Engineer: The target is a DNA-binding helix-turn-helix protein from Bacillota.

Target sequence: MRVWLKKIRKNAKLSTYKVAEMAGISQSYYASIETGNRGKPLNADVAKKIAEALHFDWTRFYEDEKEAG

Starting minibinder: MLLSEDQLIGIAAAILDAEEEYEDNPEAVELASLIERYIKEGDFEKLARTLIEFFERFPEIRELIVAEAEAEGQTEKVSNVKDLEALKRFLGL

Computed backbone of the complex, before any changes:
Amino acid sequence: MRVWLKKIRKNAKLSTYKVAEMAGISQSYYASIETGNRGKPLNADVAKKIAEALHFDWTRFYEDEKEAG
Amino acid sequence: MLLSEDQLIGIAAAILDAEEEYEDNPEAVELASLIERYIKEGDFEKLARTLIEFFERFPEIRELIVAEAEAEGQTEKVSNVKDLEALKRFLGL
Repeated sequence: MRVWLKKIRKNAKLSTYKVAEMAGISQSYYASIETGNRGKPLNADVAKKIAEALHFDWTRFYEDEKEAG
Repeated sequence: MLLSEDQLIGIAAAILDAEEEYEDNPEAVELASLIERYIKEGDFEKLARTLIEFFERFPEIRELIVAEAEAEGQTEKVSNVKDLEALKRFLGL
């Protein structure tokens, strides 16, 4: 699970619906990205839009590919 | 199947984000813990069954999630919650 992403979103006080809307993707797809069930690898355009919405460096999505759990 | 794996995770995320509404209810917290476990395990059949049970036992939380989705213009999420209810009938639960 991308716990770091959930923490950033919760700190911003944004729903999964709102982040997904800002990123131009479905809430279901965003939720699966957040849990790590989807987006390994993540499309760079999607990564950039999520990072823009939540104000972090989009390259962070690619730093957790070594994480087992 | 009525719901995809992503759609089940989407419903689960809404339940887990609503923790403040049920954090004092140990039965709800236990079901939420199972939801997290089944996501991690990738056991989407158990996830779907646990989501159904959560909404059956805590209809006020289902109503909250639907209301928030409607306020956010998320008609797909409202449909997904309805499809989960239909899945219950299909499974004979």

Analyst: All structures and changes in binding discussed here are computed, not measured.

Engineer: The first round is Q7L+I39N, in the binder's first and second helices. Does it weaken predicted binding?

Analyst: The starting design has no reliable placement on the target, so neither residue has known contacts. Yes, predicted binding is weaker. The variant also lacks a placement, and neither swap can be blamed alone.

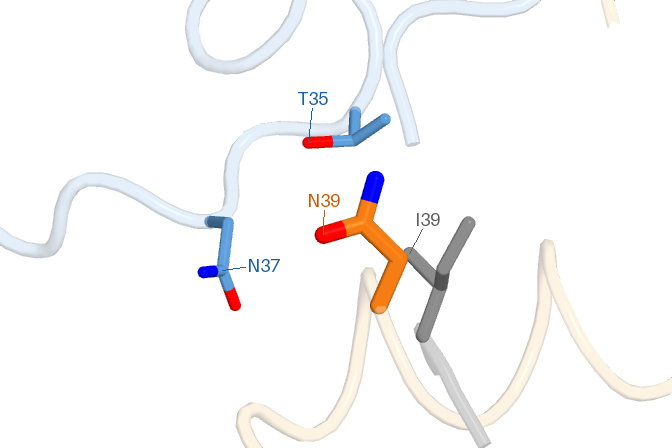
I39N near target Thr35 and Asn37, with the old side chain gray, the new one orange and target residues blue. The close-ups each come from a single predicted structure, whose polar contacts are dashed; the text counts only contacts that most of the models share.

Engineer: Is my colleague right to expect poorer binding from A14F, in the first helix?

Analyst: Ala14 has no established partner. No, predicted binding is comparable, so we keep the start. The added aromatic ring leaves the pose unsettled.

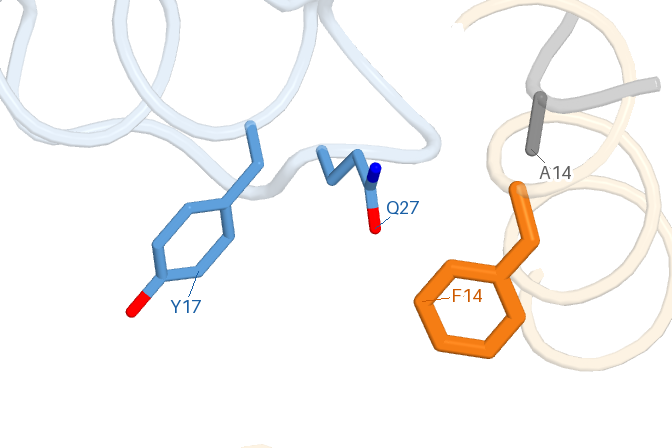
A14F near target Tyr17 and Gln27.

Engineer: Would D6Y+E76R, replacing acids in the first and fifth helices, improve our hit?

Analyst: Their contacts are likewise unknown. No, it is a predicted setback. Removing negative charge might suit this target poorly, but there is no dependable pose to check.

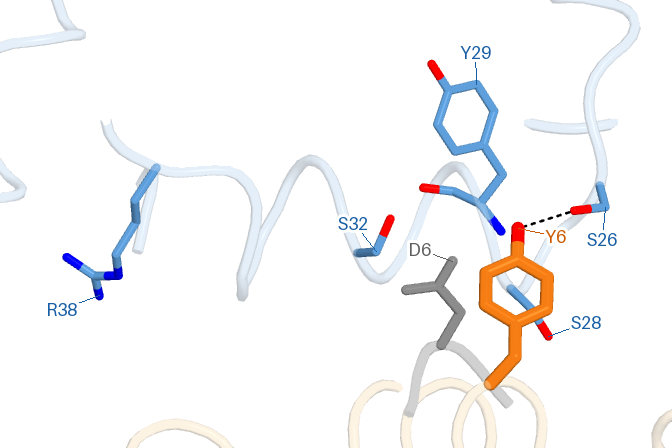
D6Y near target Ser28, Ser32 and Arg38.

Engineer: Does G10D, in the first helix, make a weaker binder?

Analyst: Gly10 has no defined contact at this stage. Yes, weaker in the prediction, and still without a clear pose. Aspartate adds bulk and charge where there may be little room.

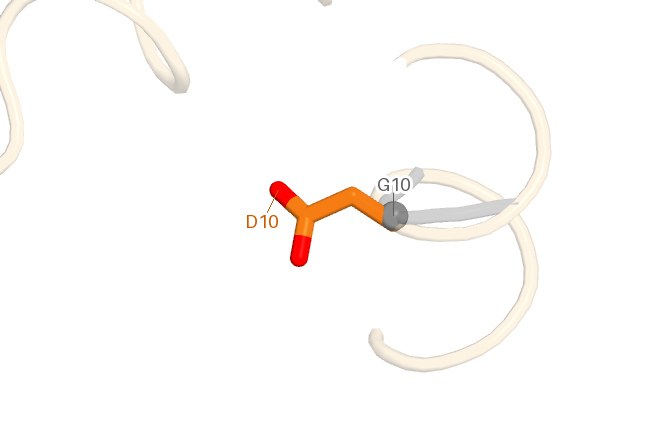
G10D, with the old binder laid onto the new pose.

Engineer: My colleague expects F44Y, in the third helix, to bind more poorly. Does it?

Analyst: Phe44 has no known partner either. The prediction agrees with your colleague. The swap adds only a hydroxyl, and with the placement uncertain, contacts cannot explain the loss.

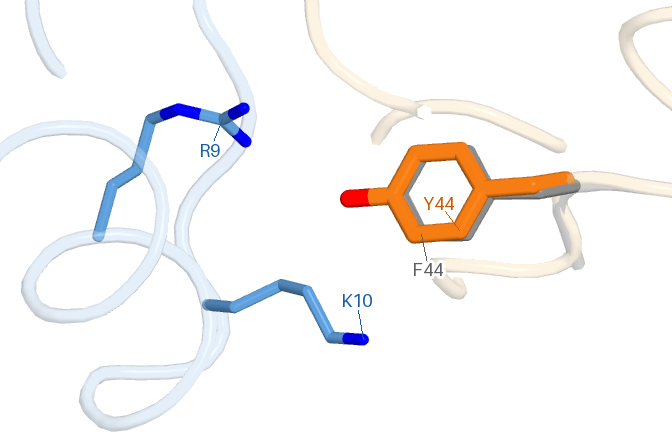
F44Y near target Arg9 and Lys10, with the old binder laid onto the new pose.

Engineer: Would Q74E, in a binder loop, be an improvement?

Analyst: Gln74 has no assignable contacts. Yes, a large predicted improvement, and it becomes the running best. The binder now takes a definite position, with Glu74 against target Tyr17. The new negative charge may help, but Glu74 forms no salt bridge, so its contacts hardly explain so large a gain.

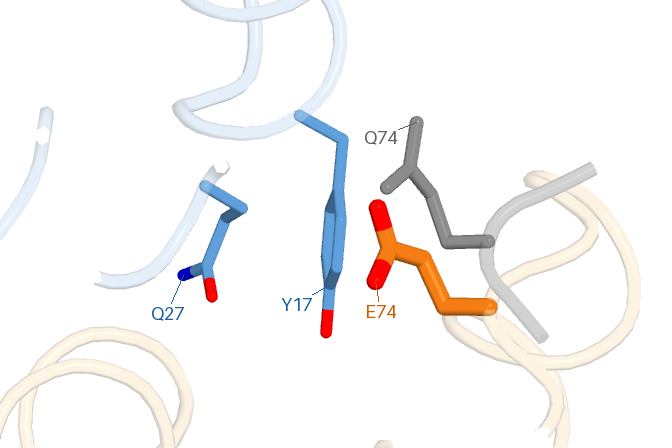
Q74E near target Tyr17 and Gln27.

Engineer: Binder Lys40, in the second helix, rests against target Met1. Does K40L weaken binding?

Analyst: Yes, predicted binding is much weaker, and the pose becomes uncertain. Leucine could also pack against methionine, so lysine's charge or reach may be what matters.

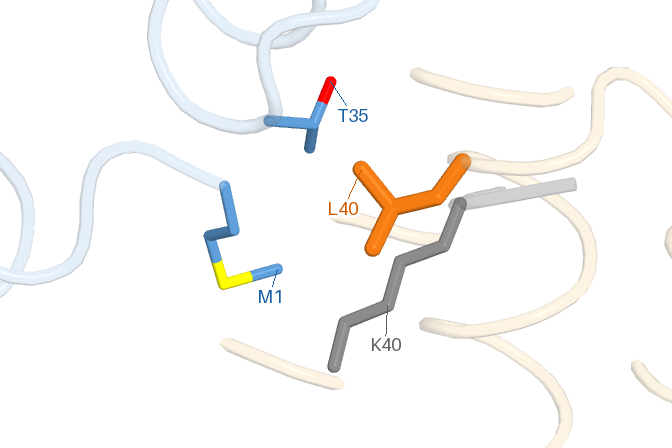
K40L near target Met1 and Thr35.

Engineer: Next is A14F+E63R+K77F+R89K. Binder Ala14 grazes target Tyr17, while Lys77 packs against that tyrosine and hydrogen-bonds to target Gln27. Binder Glu63 and Arg89 have no lasting contacts. Is my colleague right to expect poorer binding?

Analyst: No, it is predicted to bind more strongly, and all four swaps carry forward. Phe14 lies against target Gln27, while the other new residues make no consistent contact. Binder Asp17, Glu72 and Glu76 gain hydrogen bonds to target Lys10, Ser15 and Gln27, respectively. Glu72 also escapes a like charge, though binder Glu68 leaves Tyr17. The interface may simply sit better. No swap earns individual credit, and A14F alone was neutral in the starting design.

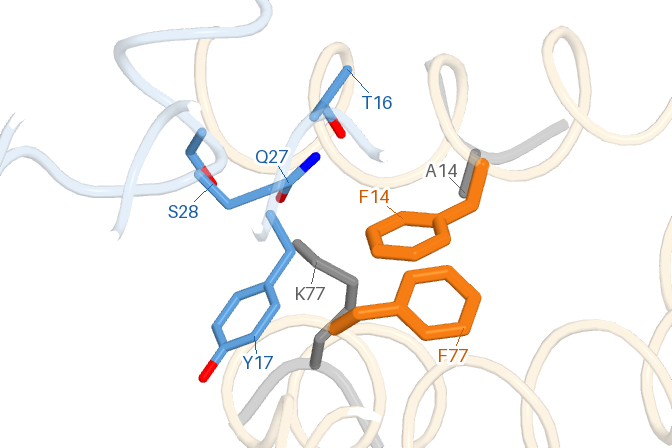
K77F and A14F near target Thr16, Tyr17, Gln27 and Ser28.

Engineer: Binder Gly73, in the loop, just brushes target Tyr17. Would G73A improve things?

Analyst: No, it is a large predicted setback. Ala73 gains a backbone hydrogen bond to Tyr17, but binder Glu72 loses its packing on that ring. Glycine probably permits a loop shape that even a methyl group disturbs.

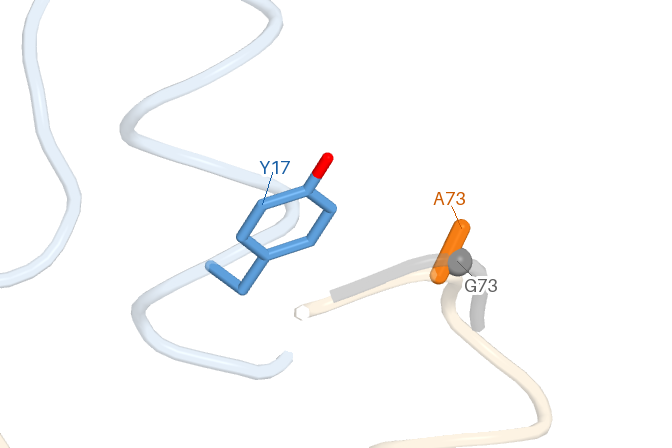
G73A near target Tyr17.

Engineer: In the first helix, binder Ala13 lightly touches target Thr16, Gln27 and Ala31, and Phe14 lies against Gln27. Is A13F+F14V a weaker binder?

Analyst: Yes, far weaker in the prediction, with no trustworthy pose. A ring at 13 may crowd the target, while valine gives up the ring at 14 and suits a helix less well. Either could be responsible.

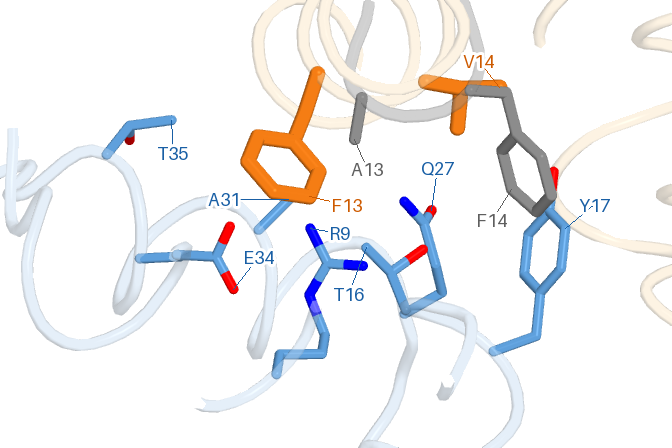
A13F and F14V near target Thr16, Tyr17, Gln27 and Ala31.

Engineer: Binder Asp17 forms salt bridges with target Arg9 and Lys10, plus a backbone hydrogen bond to Lys10. Binder Ile39 packs against target Thr35. My colleague expects D17G+I39Q to bind more poorly. Do you?

Analyst: Yes, predicted binding falls sharply and the placement is lost. Glycine removes the acid facing those basic residues and may loosen the helix, while glutamine makes a hydrophobic contact polar. Their effects cannot be separated.

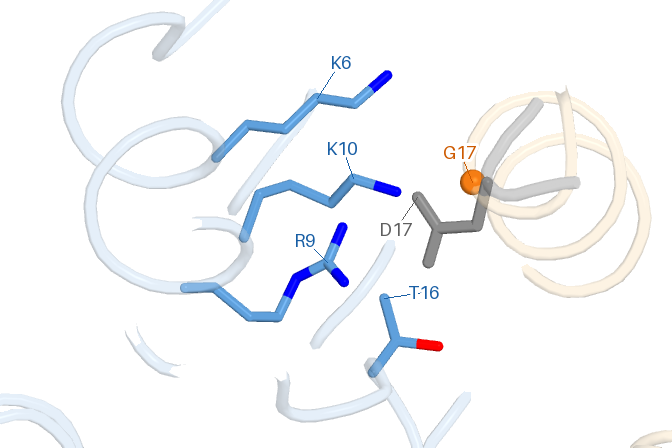
D17G near target Arg9 and Lys10, with the variant laid onto the earlier design's pose.

Engineer: Would Q7Y+I9V+D17S+E74Q improve our hit? Binder Gln7 skims target Ser28, and Ile9 packs against target Ala31, Ser32, Thr35 and Asn37. Binder Asp17 holds its salt bridges, and Glu74 meets target Tyr17.

Analyst: No, it is a major predicted setback, without a reliable pose. Serine cannot keep the salt bridges, and E74Q undoes the swap that first settled the binder. Both are plausible causes, but neither is isolated here.

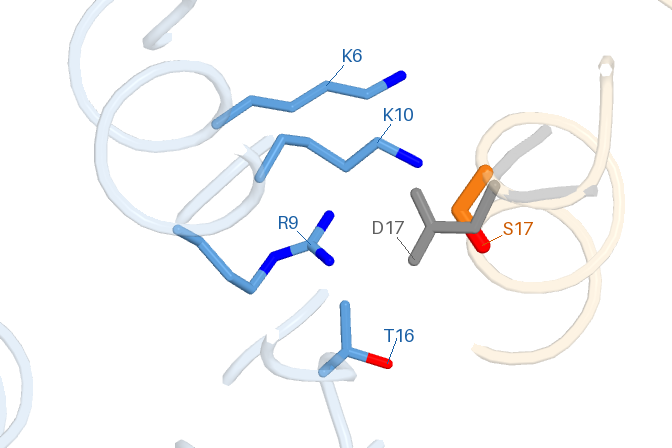
D17S near target Arg9 and Lys10, with the variant laid onto the earlier design's pose.

Engineer: Binder Ser79, in the fifth helix, keeps no contact with the target. Does S79A weaken binding?

Analyst: Not weaker, just about equivalent in the prediction, so Ser79 stays. Alanine makes no lasting contact either, which probably explains the indifference.

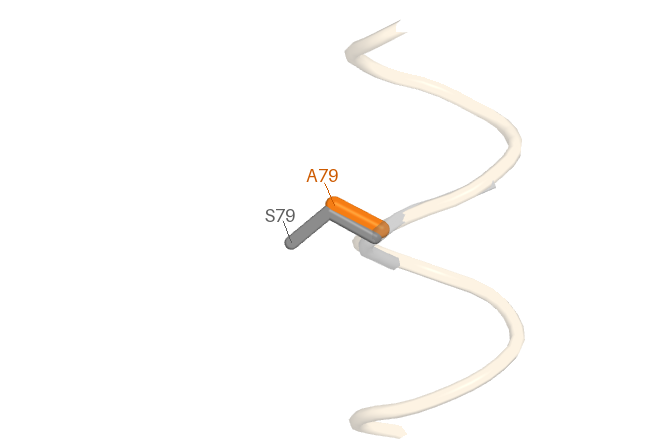
S79A, with no target residue close enough to draw.

Engineer: Binder Ile9 still covers target Ala31, Ser32, Thr35 and Asn37, and Glu74 touches target Tyr17. Does I9V+E74Y bind more poorly, as my colleague expects?

Analyst: No, predicted binding is stronger, making this the running best. The smaller Val9 keeps Ala31 and Thr35. Tyr74 packs against both Tyr17 and target Gln27, and hydrogen-bonds to the latter. Binder Ile39 gains a backbone hydrogen bond to Asn37, while binder Glu76 loses its bonds to target Gln27 and Ser28. Tyrosine's broad ring and hydroxyl may suit this patch, although the credit belongs to the pair. Position 74 evidently need not be charged in this design.

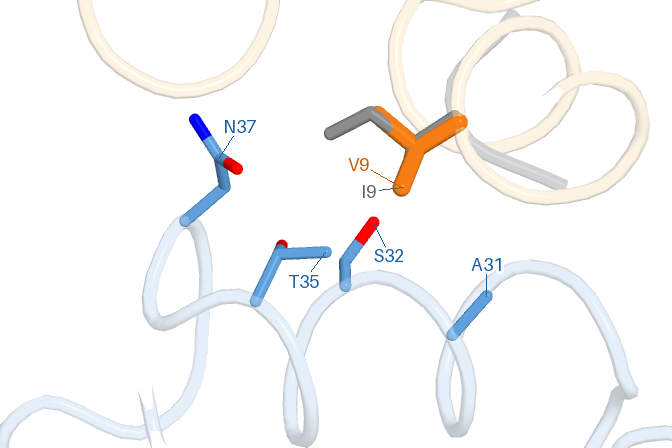
I9V near target Ala31, Ser32, Thr35 and Asn37.

Engineer: Binder Asp6 packs against target Ser28 and Arg38, hydrogen-bonds to Ser32 and forms a salt bridge with Arg38. Binder Glu68 has no persistent contact. Would D6A+E68R be an improvement?

Analyst: No, it is a large predicted setback, leaving no clear pose. Alanine cannot make those polar side-chain bonds, which seems the likelier cause, though the charge reversal at 68 may contribute.

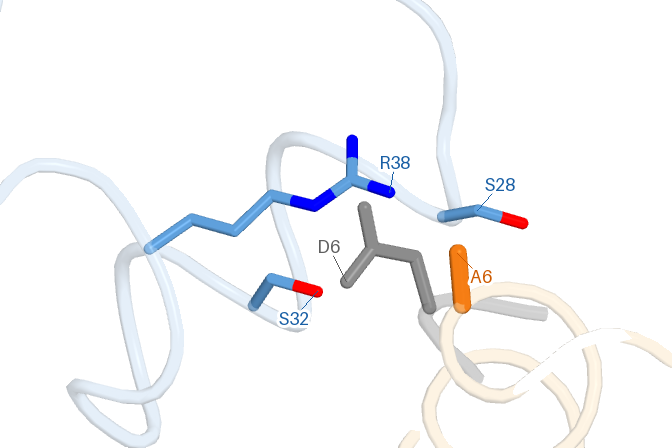
D6A near target Ser28, Ser32 and Arg38.

Engineer: Binder Leu16 and Lys40 graze target Lys6 and Ala68, respectively. Binder Ile39 meets target Thr35 and Asn37, and Tyr74 spans target Tyr17 and Gln27. Does L16T+I39M+K40R+Y74I weaken binding?

Analyst: Yes, predicted binding is far weaker and the placement is uncertain. Isoleucine lacks tyrosine's ring and hydroxyl, but the other swaps could also disturb packing, so the cause stays open.

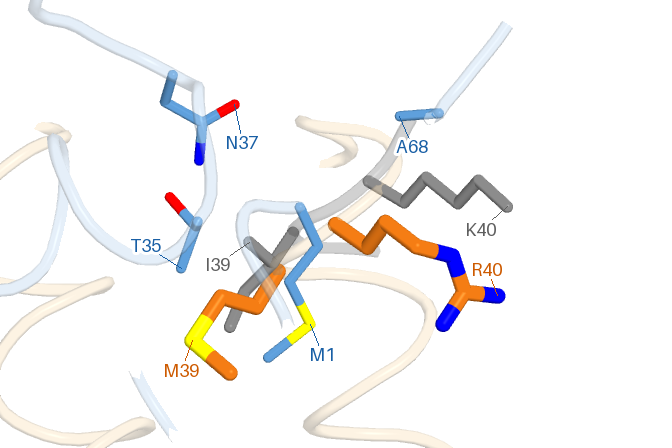
I39M and K40R near target Met1, Thr35, Asn37 and Ala68.

Engineer: Which design is best overall?

Analyst: The one carrying I9V+A14F+E63R+Q74Y+K77F+R89K relative to the start. It has a confidently modelled interface and far stronger predicted binding.

Its sequence: MLLSEDQLVGIAAFILDAEEEYEDNPEAVELASLIERYIKEGDFEKLARTLIEFFERFPEIRRLIVAEAEAEGYTEFVSNVKDLEALKKFLGL

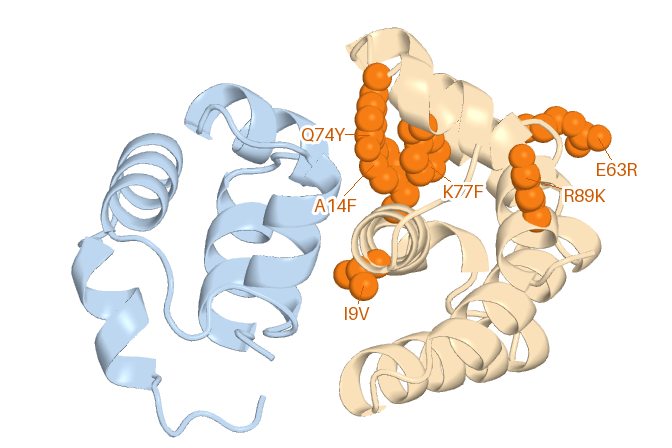
The final complex, with the target pale blue, the binder pale orange and side chains differing from the start as orange spheres.

Engineer: What does this target want from a binder?

Analyst: The predictions favor a first helix with an acid near each end: binder Asp6 for target Ser32 and Arg38, and binder Asp17 for target Arg9 and Lys10. Between them, binder Gln7 meets target Ser28, Gly10 makes a backbone hydrogen bond to target Gln27, and Phe14 packs against that glutamine. Branched hydrophobic residues, binder Val9 and Ile39, suit the surface around target Thr35.

Around target Tyr17, they favor binder Glu72, which also hydrogen-bonds to target Ser15, then a flexible Gly73, and a Tyr74 that reaches Gln27.

Single swaps argue against aspartate at binder position 10, leucine at 40, tyrosine at 44 and alanine at 73, and favor glutamate over glutamine at 74. Combined swaps suggest, less firmly, avoiding bulk at 13, a polar residue at 39, and the loss of Asp6 or Asp17.